The target is NADPH-dependent FMN reductase from Paenibacillaceae.

Target sequence: MSSVVIVSGSPSLSSRVNAFIDYSLQYMVGRGFAVKTVNVSELPAEDLVRANFASAAIQEKVRWVEAAQAVILVSPVYKASYTGVLKLFLDMLPQKGLERKIVLPLFVGGSMAHLLSIDYALKPVVSALAGRHILGGVYGVDQWIQRTENGFAMTEELTVRLAASLEELASELERNAAVADPVRAERRLP

Starting minibinder sequence: GLERFPPLARELLAHIAKNPFKPADSDDDSDDPDSDSGGDPNSFTKNQRKYVIFILYLEFRRVR

Co-folded model of the target and the binder:
Amino acid sequence: MSSVVIVSGSPSLSSRVNAFIDYSLQYMVGRGFAVKTVNVSELPAEDLVRANFASAAIQEKVRWVEAAQAVILVSPVYKASYTGVLKLFLDMLPQKGLERKIVLPLFVGGSMAHLLSIDYALKPVVSALAGRHILGGVYGVDQWIQRTENGFAMTEELTVRLAASLEELASELERNAAVADPVRAERRLP
Amino acid sequence: GLERFPPLARELLAHIAKNPFKPADSDDDSDDPDSDSGGDPNSFTKNQRKYVIFILYLEFRRVR
Repeated sequence: MSSVVIVSGSPSLSSRVNAFIDYSLQYMVGRGFAVKTVNVSELPAEDLVRANFASAAIQEKVRWVEAAQAVILVSPVYKASYTGVLKLFLDMLPQKGLERKIVLPLFVGGSMAHLLSIDYALKPVVSALAGRHILGGVYGVDQWIQRTENGFAMTEELTVRLAASLEELASELERNAAVADPVRAERRLP
Repeated sequence: GLERFPPLARELLAHIAKNPFKPADSDDDSDDPDSDSGGDPNSFTKNQRKYVIFILYLEFRRVR
């Protein structure tokens, strides 16, 4: 079973990015994938800031990423970029920590101004971590995500874009799984 | 054509086509945090405009 890790760089556990996280979790579980979520702000802050590579809590999450076939990187936009919180976690990955993984970036910003921050801030770092299979990503604007009594509601247009990107991710994961075990795929033929 | 641009760049360009940069207006460009012009939610602040112009310049050079 292919696995997916969702990594949130939000400093707050009540951020609008939860609309992306919750939808993505439900979507990928519904497609039959094992999904784990890392909220970086819940990890030991002193270990993150001091780059303590011996931190058991951080290394558990690093091992989840190492074992995953896909990583969804979720962040609010701070200063035309993903958050420093997300970067602290990415700094804890091995040098080729995103090698052979499909990476899907999901950002939420205050305006359309920073839409290309996915391309100009995040993708260079993913590439430096040997991530070569990077999907185009989804950029939401705060006004497209409204806080509700029980969470967040996205506009229909944003939901359609996110669903399309998650379907692309699921399809690529299924293709990769079939290539990785062609002998097992043939043994299932009647 | 726009098809040579990545999807996010096309989305930004479409937004600008619907919401062209406006001539300079002191209310739109105010540095005063209490100066609320009732802003157009589809427009950019002065700093956002500079960033957008710069990043689009880089994007145009990259996709040639």

All structures and binding effects described here are computed, not measured.

## Mutant 1

The binder is mutated from L to N at position 8, where the leucine in its first helix rests against target L115 and I118. In the model, this renders the binder about as sticky toward the target as before, and the starting design remains the parent sequence. N8 keeps the L115 contact and hydrogen-bonds to target D119 and the G136 backbone. These bonds may offset the lost nonpolar contact with I118.

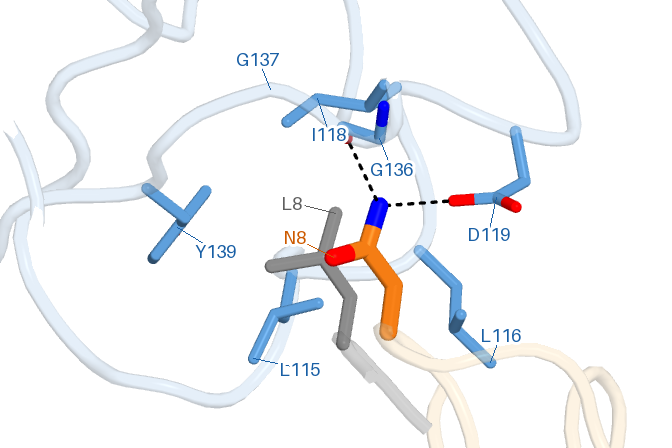
L to N at binder position 8, with the old side chain in gray, the new one in orange and target residues, including L115, I118, D119 and G136, in blue. The close-ups each come from a single predicted structure, whose polar contacts are dashed; the text counts only contacts that most of the models share.

## Mutant 2

F to M at position 44 is paired with L to R at position 56. Binder F44, in a loop, lies against target M112 and A113, while L56, in the second helix, only grazes target L116. The predicted binding call is a large loss. No reliable complex is obtained, so contacts cannot explain the result. Removing an aromatic ring or introducing a charge near this nonpolar surface could each be responsible.

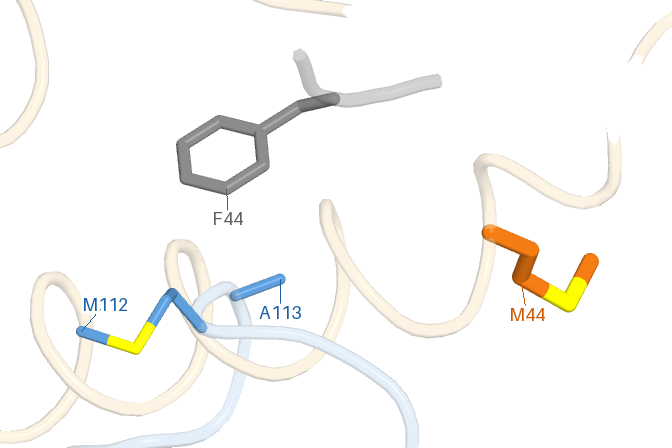
F to M at position 44, overlaid on the parent pose beside target M112 and A113.

## Mutant 3

Two first-helix neighbors change, E to D at position 11 and L to D at position 12. E11 touches target L115 and forms a salt bridge with target R161, and L12 contacts target L116. The computed verdict is greatly reduced binding. The binder cannot be placed with confidence. Aspartate may be too short to reach R161 from position 11, and at position 12 it would set a charge against a leucine.

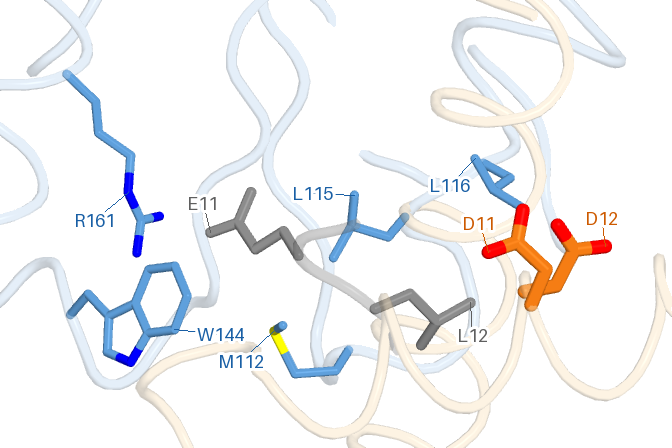
E to D at position 11 and L to D at position 12, overlaid on the parent pose near target L115, L116 and R161.

## Mutant 4

L to F at position 8 accompanies E to D at position 11. Both original residues touch target L115, with L8 also reaching target I118 and E11 pairing with target R161. The predicted effect on binding is strongly unfavorable. No dependable binding mode emerges. Aspartate at position 11 is shared with mutant 3, but it is isolated in neither, and the bulkier ring at position 8 may also fit poorly.

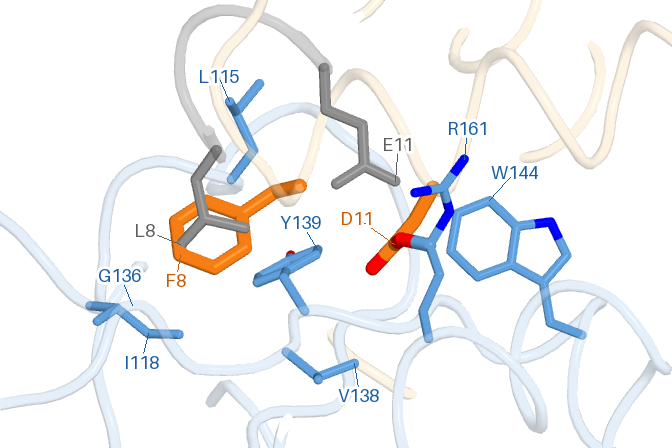
L to F at position 8 and E to D at position 11, with target L115, I118 and R161.

## Mutant 5

This mutant combines L to Y at position 8, beside target L115 and I118, with I to E at position 55, where the second helix meets target L116 and Y120. The model suggests that affinity is far lower than before. The bound arrangement is uncertain. Plausible causes are crowding by the tyrosine and the cost of stripping water from a glutamate at a largely nonpolar site.

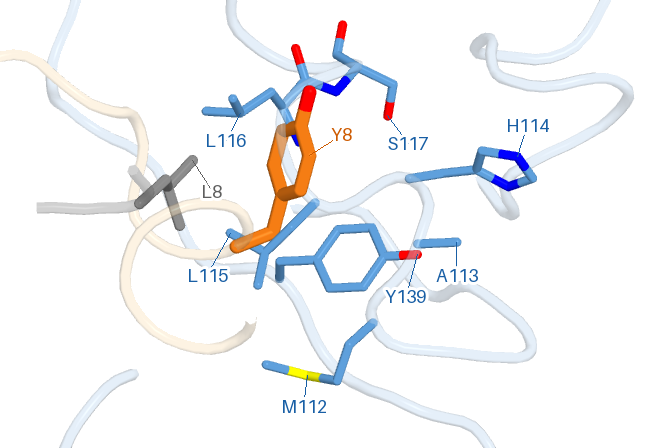
L to Y at position 8, overlaid on the parent pose near target L115, L116 and Y139.

## Mutant 6

The mutations are A to I at position 9 and Y to V at position 51. Binder A9 makes marginal contact with target L116, whereas Y51, in the second helix, sits against target A80, A113 and H114. With both in place, the binder is expected to bind much worse. The complex is poorly defined. Valine probably cannot span the surface that tyrosine covers, and isoleucine may be too large for position 9.

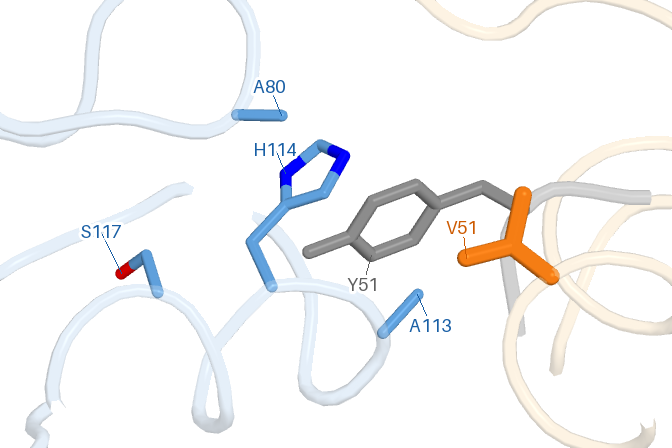
Y to V at position 51, with target A80, A113, H114 and S117.

## Mutant 7

E to I at position 11 is combined with Q to K at position 48. E11 contacts target L115 and R161, and Q48, in the second helix, hydrogen-bonds to target S111 and touches A113. The pair renders the modelled binder far less sticky toward the target. There is no trustworthy structure to interpret. Isoleucine cannot form the R161 salt bridge and lysine adds a positive charge, either of which might account for the loss.

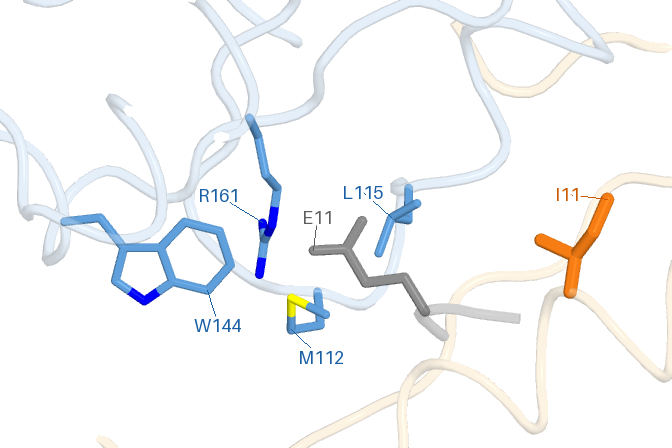
E to I at position 11, overlaid on the parent pose near target M112, L115, W144 and R161.

## Mutant 8

L to N at position 8 returns, now with Q to E at position 48. The leucine contacts target L115 and I118, and the glutamine contacts target S111 and A113. The predicted binding call is a gain, and this mutant becomes the parent sequence.

N8 again hydrogen-bonds to target D119 and the G136 backbone, while E48 keeps the contacts of the glutamine. A close approach of like charges, binder E59 and target D119, disappears. Because N8 alone is neutral, the comparison with mutant 1 points to E48, at least when N8 is present. Its unchanged local contacts do not explain the gain, which may be electrostatic.

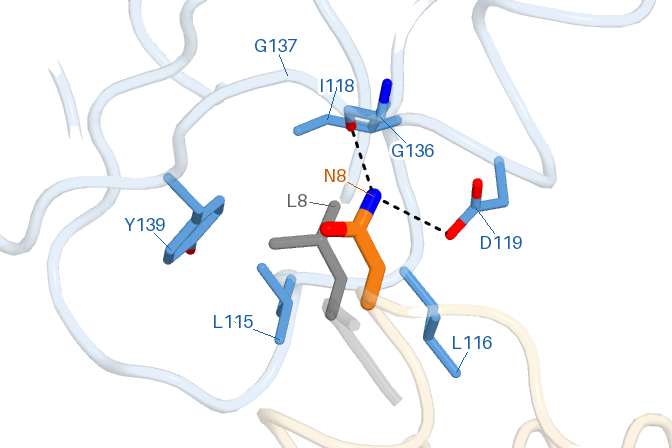
L to N at position 8, with target L115, I118, D119 and G136.

## Mutant 9

L to E at position 12 is paired with E to P at position 59. L12 leans on target L116, and E59, late in the second helix, touches and hydrogen-bonds to target Y120. The computed verdict is sharply reduced binding. The model settles on no clear placement. As in mutant 3, an acid at position 12 would face nonpolar surface, while proline lacks a hydrogen-bonding side chain and may distort the helix.

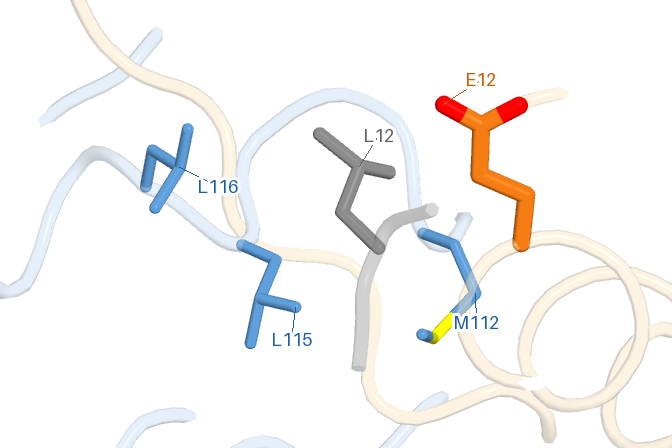
L to E at position 12, overlaid on the parent pose near target M112, L115 and L116.

## Mutant 10

The single mutation is P to S at position 6, a loop residue ahead of the first helix with no persistent target contact. Its predicted effect on binding is favorable, and it is carried into the parent sequence. S6 hydrogen-bonds to target D119, and binder A9 now rests against target L116. The hydroxyl is a good partner for a carboxylate, and removing the rigid proline may also let the helix settle closer.

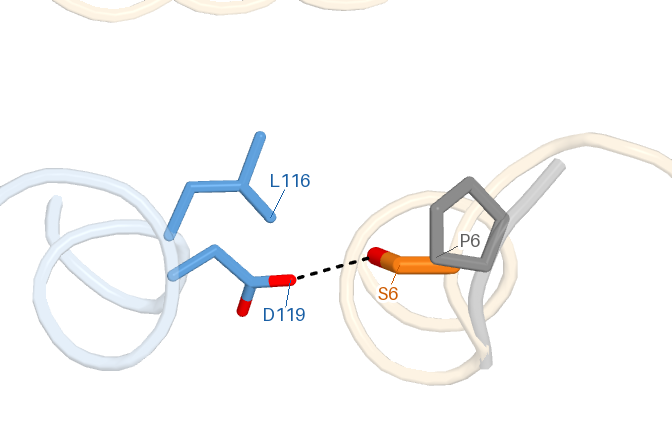
P to S at position 6, with target L116 and D119.

## Mutant 11

E to H at position 48 replaces a glutamate that hydrogen-bonds to target S111 and touches A113. The model suggests that affinity is lower than before. H48 retains the A113 contact but not the hydrogen bond. Losing that bond may contribute, but the comparison of glutamine and glutamate, which both form it, suggests that the negative charge also matters.

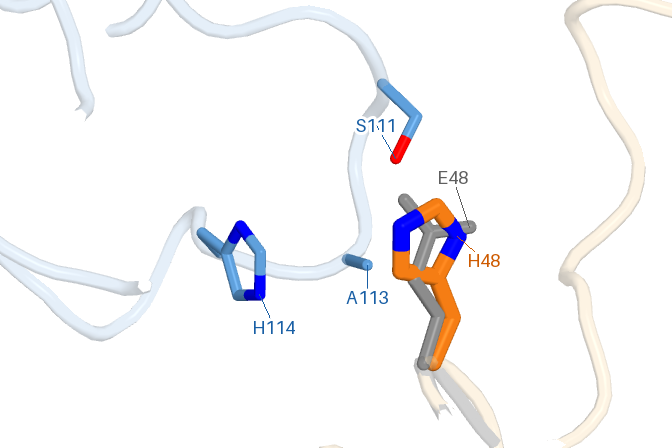
E to H at position 48, with target S111, A113 and H114.

## Mutant 12

Two second-helix side chains are shortened, E to D at position 48 and V to A at position 52. Both originals touch target A113, and E48 also bonds to target S111. With these in place, the binder is expected to bind much worse. D48 preserves both contacts, whereas A52 scarcely reaches A113. Looser packing at position 52 is a reasonable explanation, although the shorter acid may share the blame.

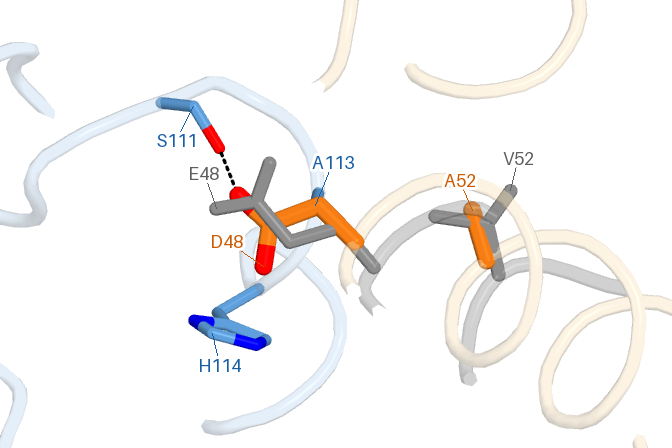
E to D at position 48 and V to A at position 52, with target S111, A113 and H114.

## Mutant 13

A to F at position 9 accompanies Y to L at position 51. A9 lies against target L116, and Y51 against target A80, A113 and H114. In the prediction, the pair renders the binder far less sticky toward the target. No credible complex results. As in mutant 6, position 9 grows while position 51 loses its ring, so possible crowding cannot be separated from lost aromatic contact.

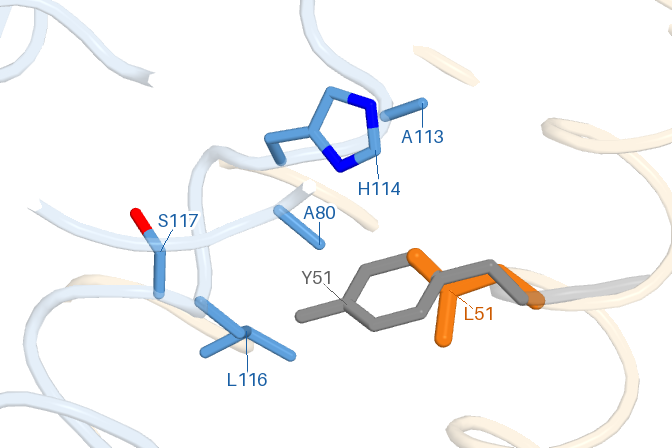
Y to L at position 51, with target A80, A113, H114 and S117.

## Mutant 14

The mutations are H to F at position 15, where the first helix touches target M112, and F to M at position 21, a loop site with no lasting target contact. The predicted binding call is a gain, and both enter the parent sequence.

F15 still contacts M112, and M21 remains unengaged. In the binder's long loop, D34 gains a backbone hydrogen bond to target R147, D36 a salt bridge with that arginine, and D40 a hydrogen bond to target Q143. Phenylalanine probably suits the nonpolar methionine better than histidine does, but neither mutation is tested alone.

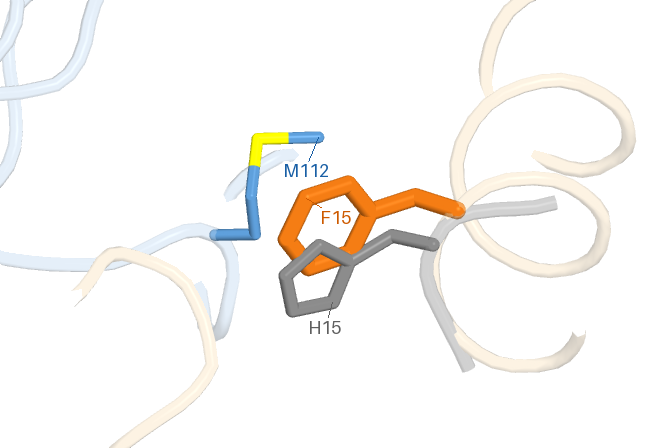
H to F at position 15, with target M112.

## Mutant 15

D to L at position 34 is combined with Y to Q at position 51. D34 makes a backbone hydrogen bond to target R147, while Y51 covers target A80, A113 and H114 and bonds to the S117 backbone. The computed verdict is greatly reduced binding.

L34 has no stable contact, and Q51 makes only a hydrogen bond to target H114. Binder D31 loses its salt bridge with target K79, and binder S35 and D36 lose their bonds to target R16. A polar bond seems a poor substitute for the ring's broad contact, although the loosened loop may matter as well.

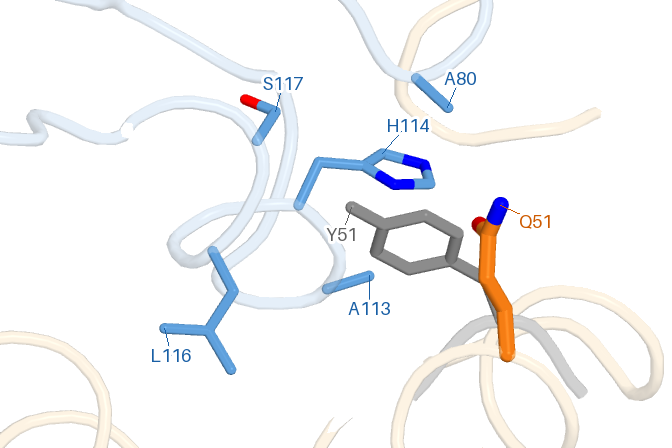
Y to Q at position 51, with target A80, A113, H114 and S117.

## Mutant 16

P to Y at position 33 is paired with I to T at position 55. The loop proline contacts target P76 and Y78 and makes a backbone hydrogen bond to R16, while I55 touches target L116 and Y120. The predicted effect on binding is about neutral, and the parent sequence is retained.

Y33 keeps only the Y78 contact, whereas T55 keeps both partners. Elsewhere, gains such as binder L56 against target L116 may balance losses such as binder Y51 against target A113. Threonine, uncharged and branched like isoleucine, may fit where the glutamate of mutant 5 would not.

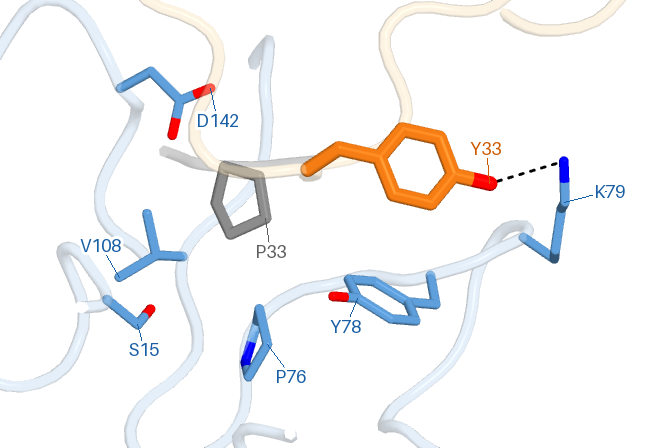
P to Y at position 33, with target P76, Y78 and K79.

## Mutant 17

F to K at position 15 replaces the ring lying against target M112. The model suggests that affinity is far lower than before. K15 still touches M112, but binder S6 and N8 lose their hydrogen bonds to target D119, and N8 also loses its bond to target G136. A charge at this nonpolar contact may shift the first helix enough to disturb its other end.

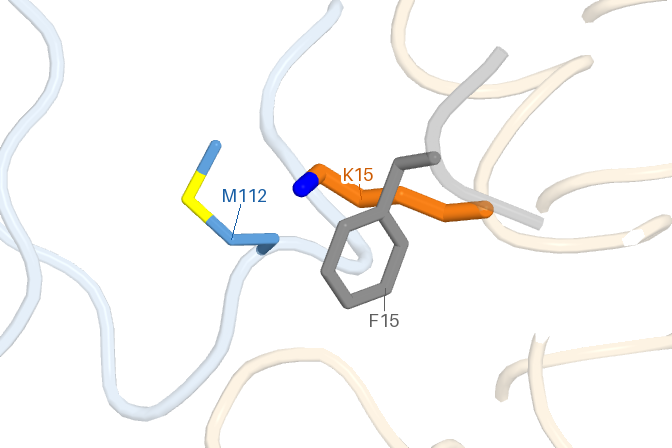
F to K at position 15 beside target M112, with the parent binder overlaid on the mutant pose.

## Mutant 18

D to T at position 34 accompanies E to D at position 48. In the current parent sequence, D34 makes a backbone hydrogen bond to target R147, and E48 rests on target A113 and H114. With both mutations in place, the binder is expected to bind worse. T34 disengages, and binder D40 loses its bond to target Q143. D48 touches A113 and hydrogen-bonds to H114. Weaker loop attachment is a plausible cause, though a cost from the shorter acid cannot be excluded.

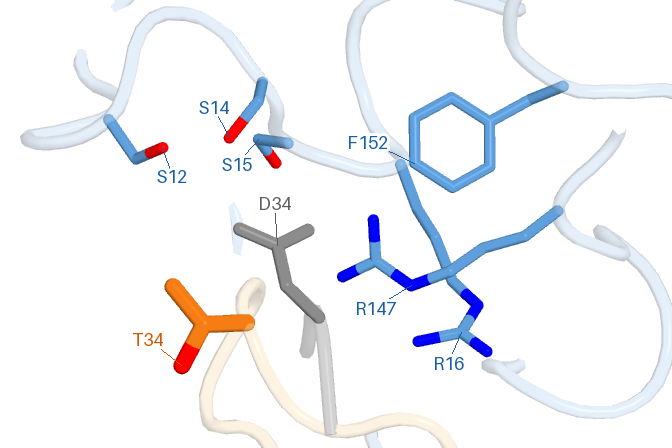
D to T at position 34, with target R16, R147 and F152.

## Final design and interface preferences

The best design is mutant 14, which has a confidently modelled interface and is predicted to bind far better than the starting design. It carries P to S at position 6, L to N at position 8, H to F at position 15, F to M at position 21 and Q to E at position 48.

Final sequence: GLERFSPNARELLAFIAKNPMKPADSDDDSDDPDSDSGGDPNSFTKNERKYVIFILYLEFRRVR

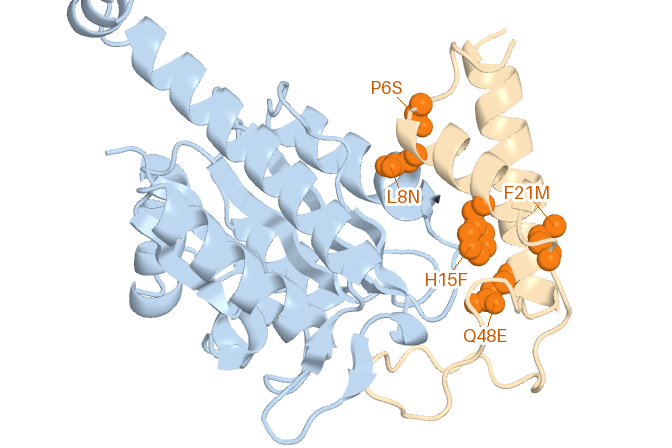
The final complex, with the target in pale blue, the binder in pale orange and side chains that differ from the start as orange spheres.

The predictions favor a binder that covers the target stretch from M112 to Y120 with nonpolar and aromatic side chains. Binder A9, L12 and F15 meet target L116 or M112, binder F44, Y51 and V52 surround target A113, and binder I55 and L58 reach target Y120. Around this core they favor matched polar groups: small hydrogen-bond donors at positions 6 and 8 for target D119, and glutamates at position 11 for target R161, position 48 near target H114 and position 59 for target Y120. The acidic loop from binder D31 to D40 complements target R16, K79, Q143 and R147.

Single mutations argue directly against lysine at position 15 and histidine at position 48. Paired mutations, whose individual effects are less certain, argue against acids at positions 12 and 55, bulky residues at positions 8 and 9, shorter side chains at positions 11, 48 and 52, and replacement of D34 or F44. Every mutant lacking Y51 is predicted to bind far worse, so the predictions favor keeping that tyrosine.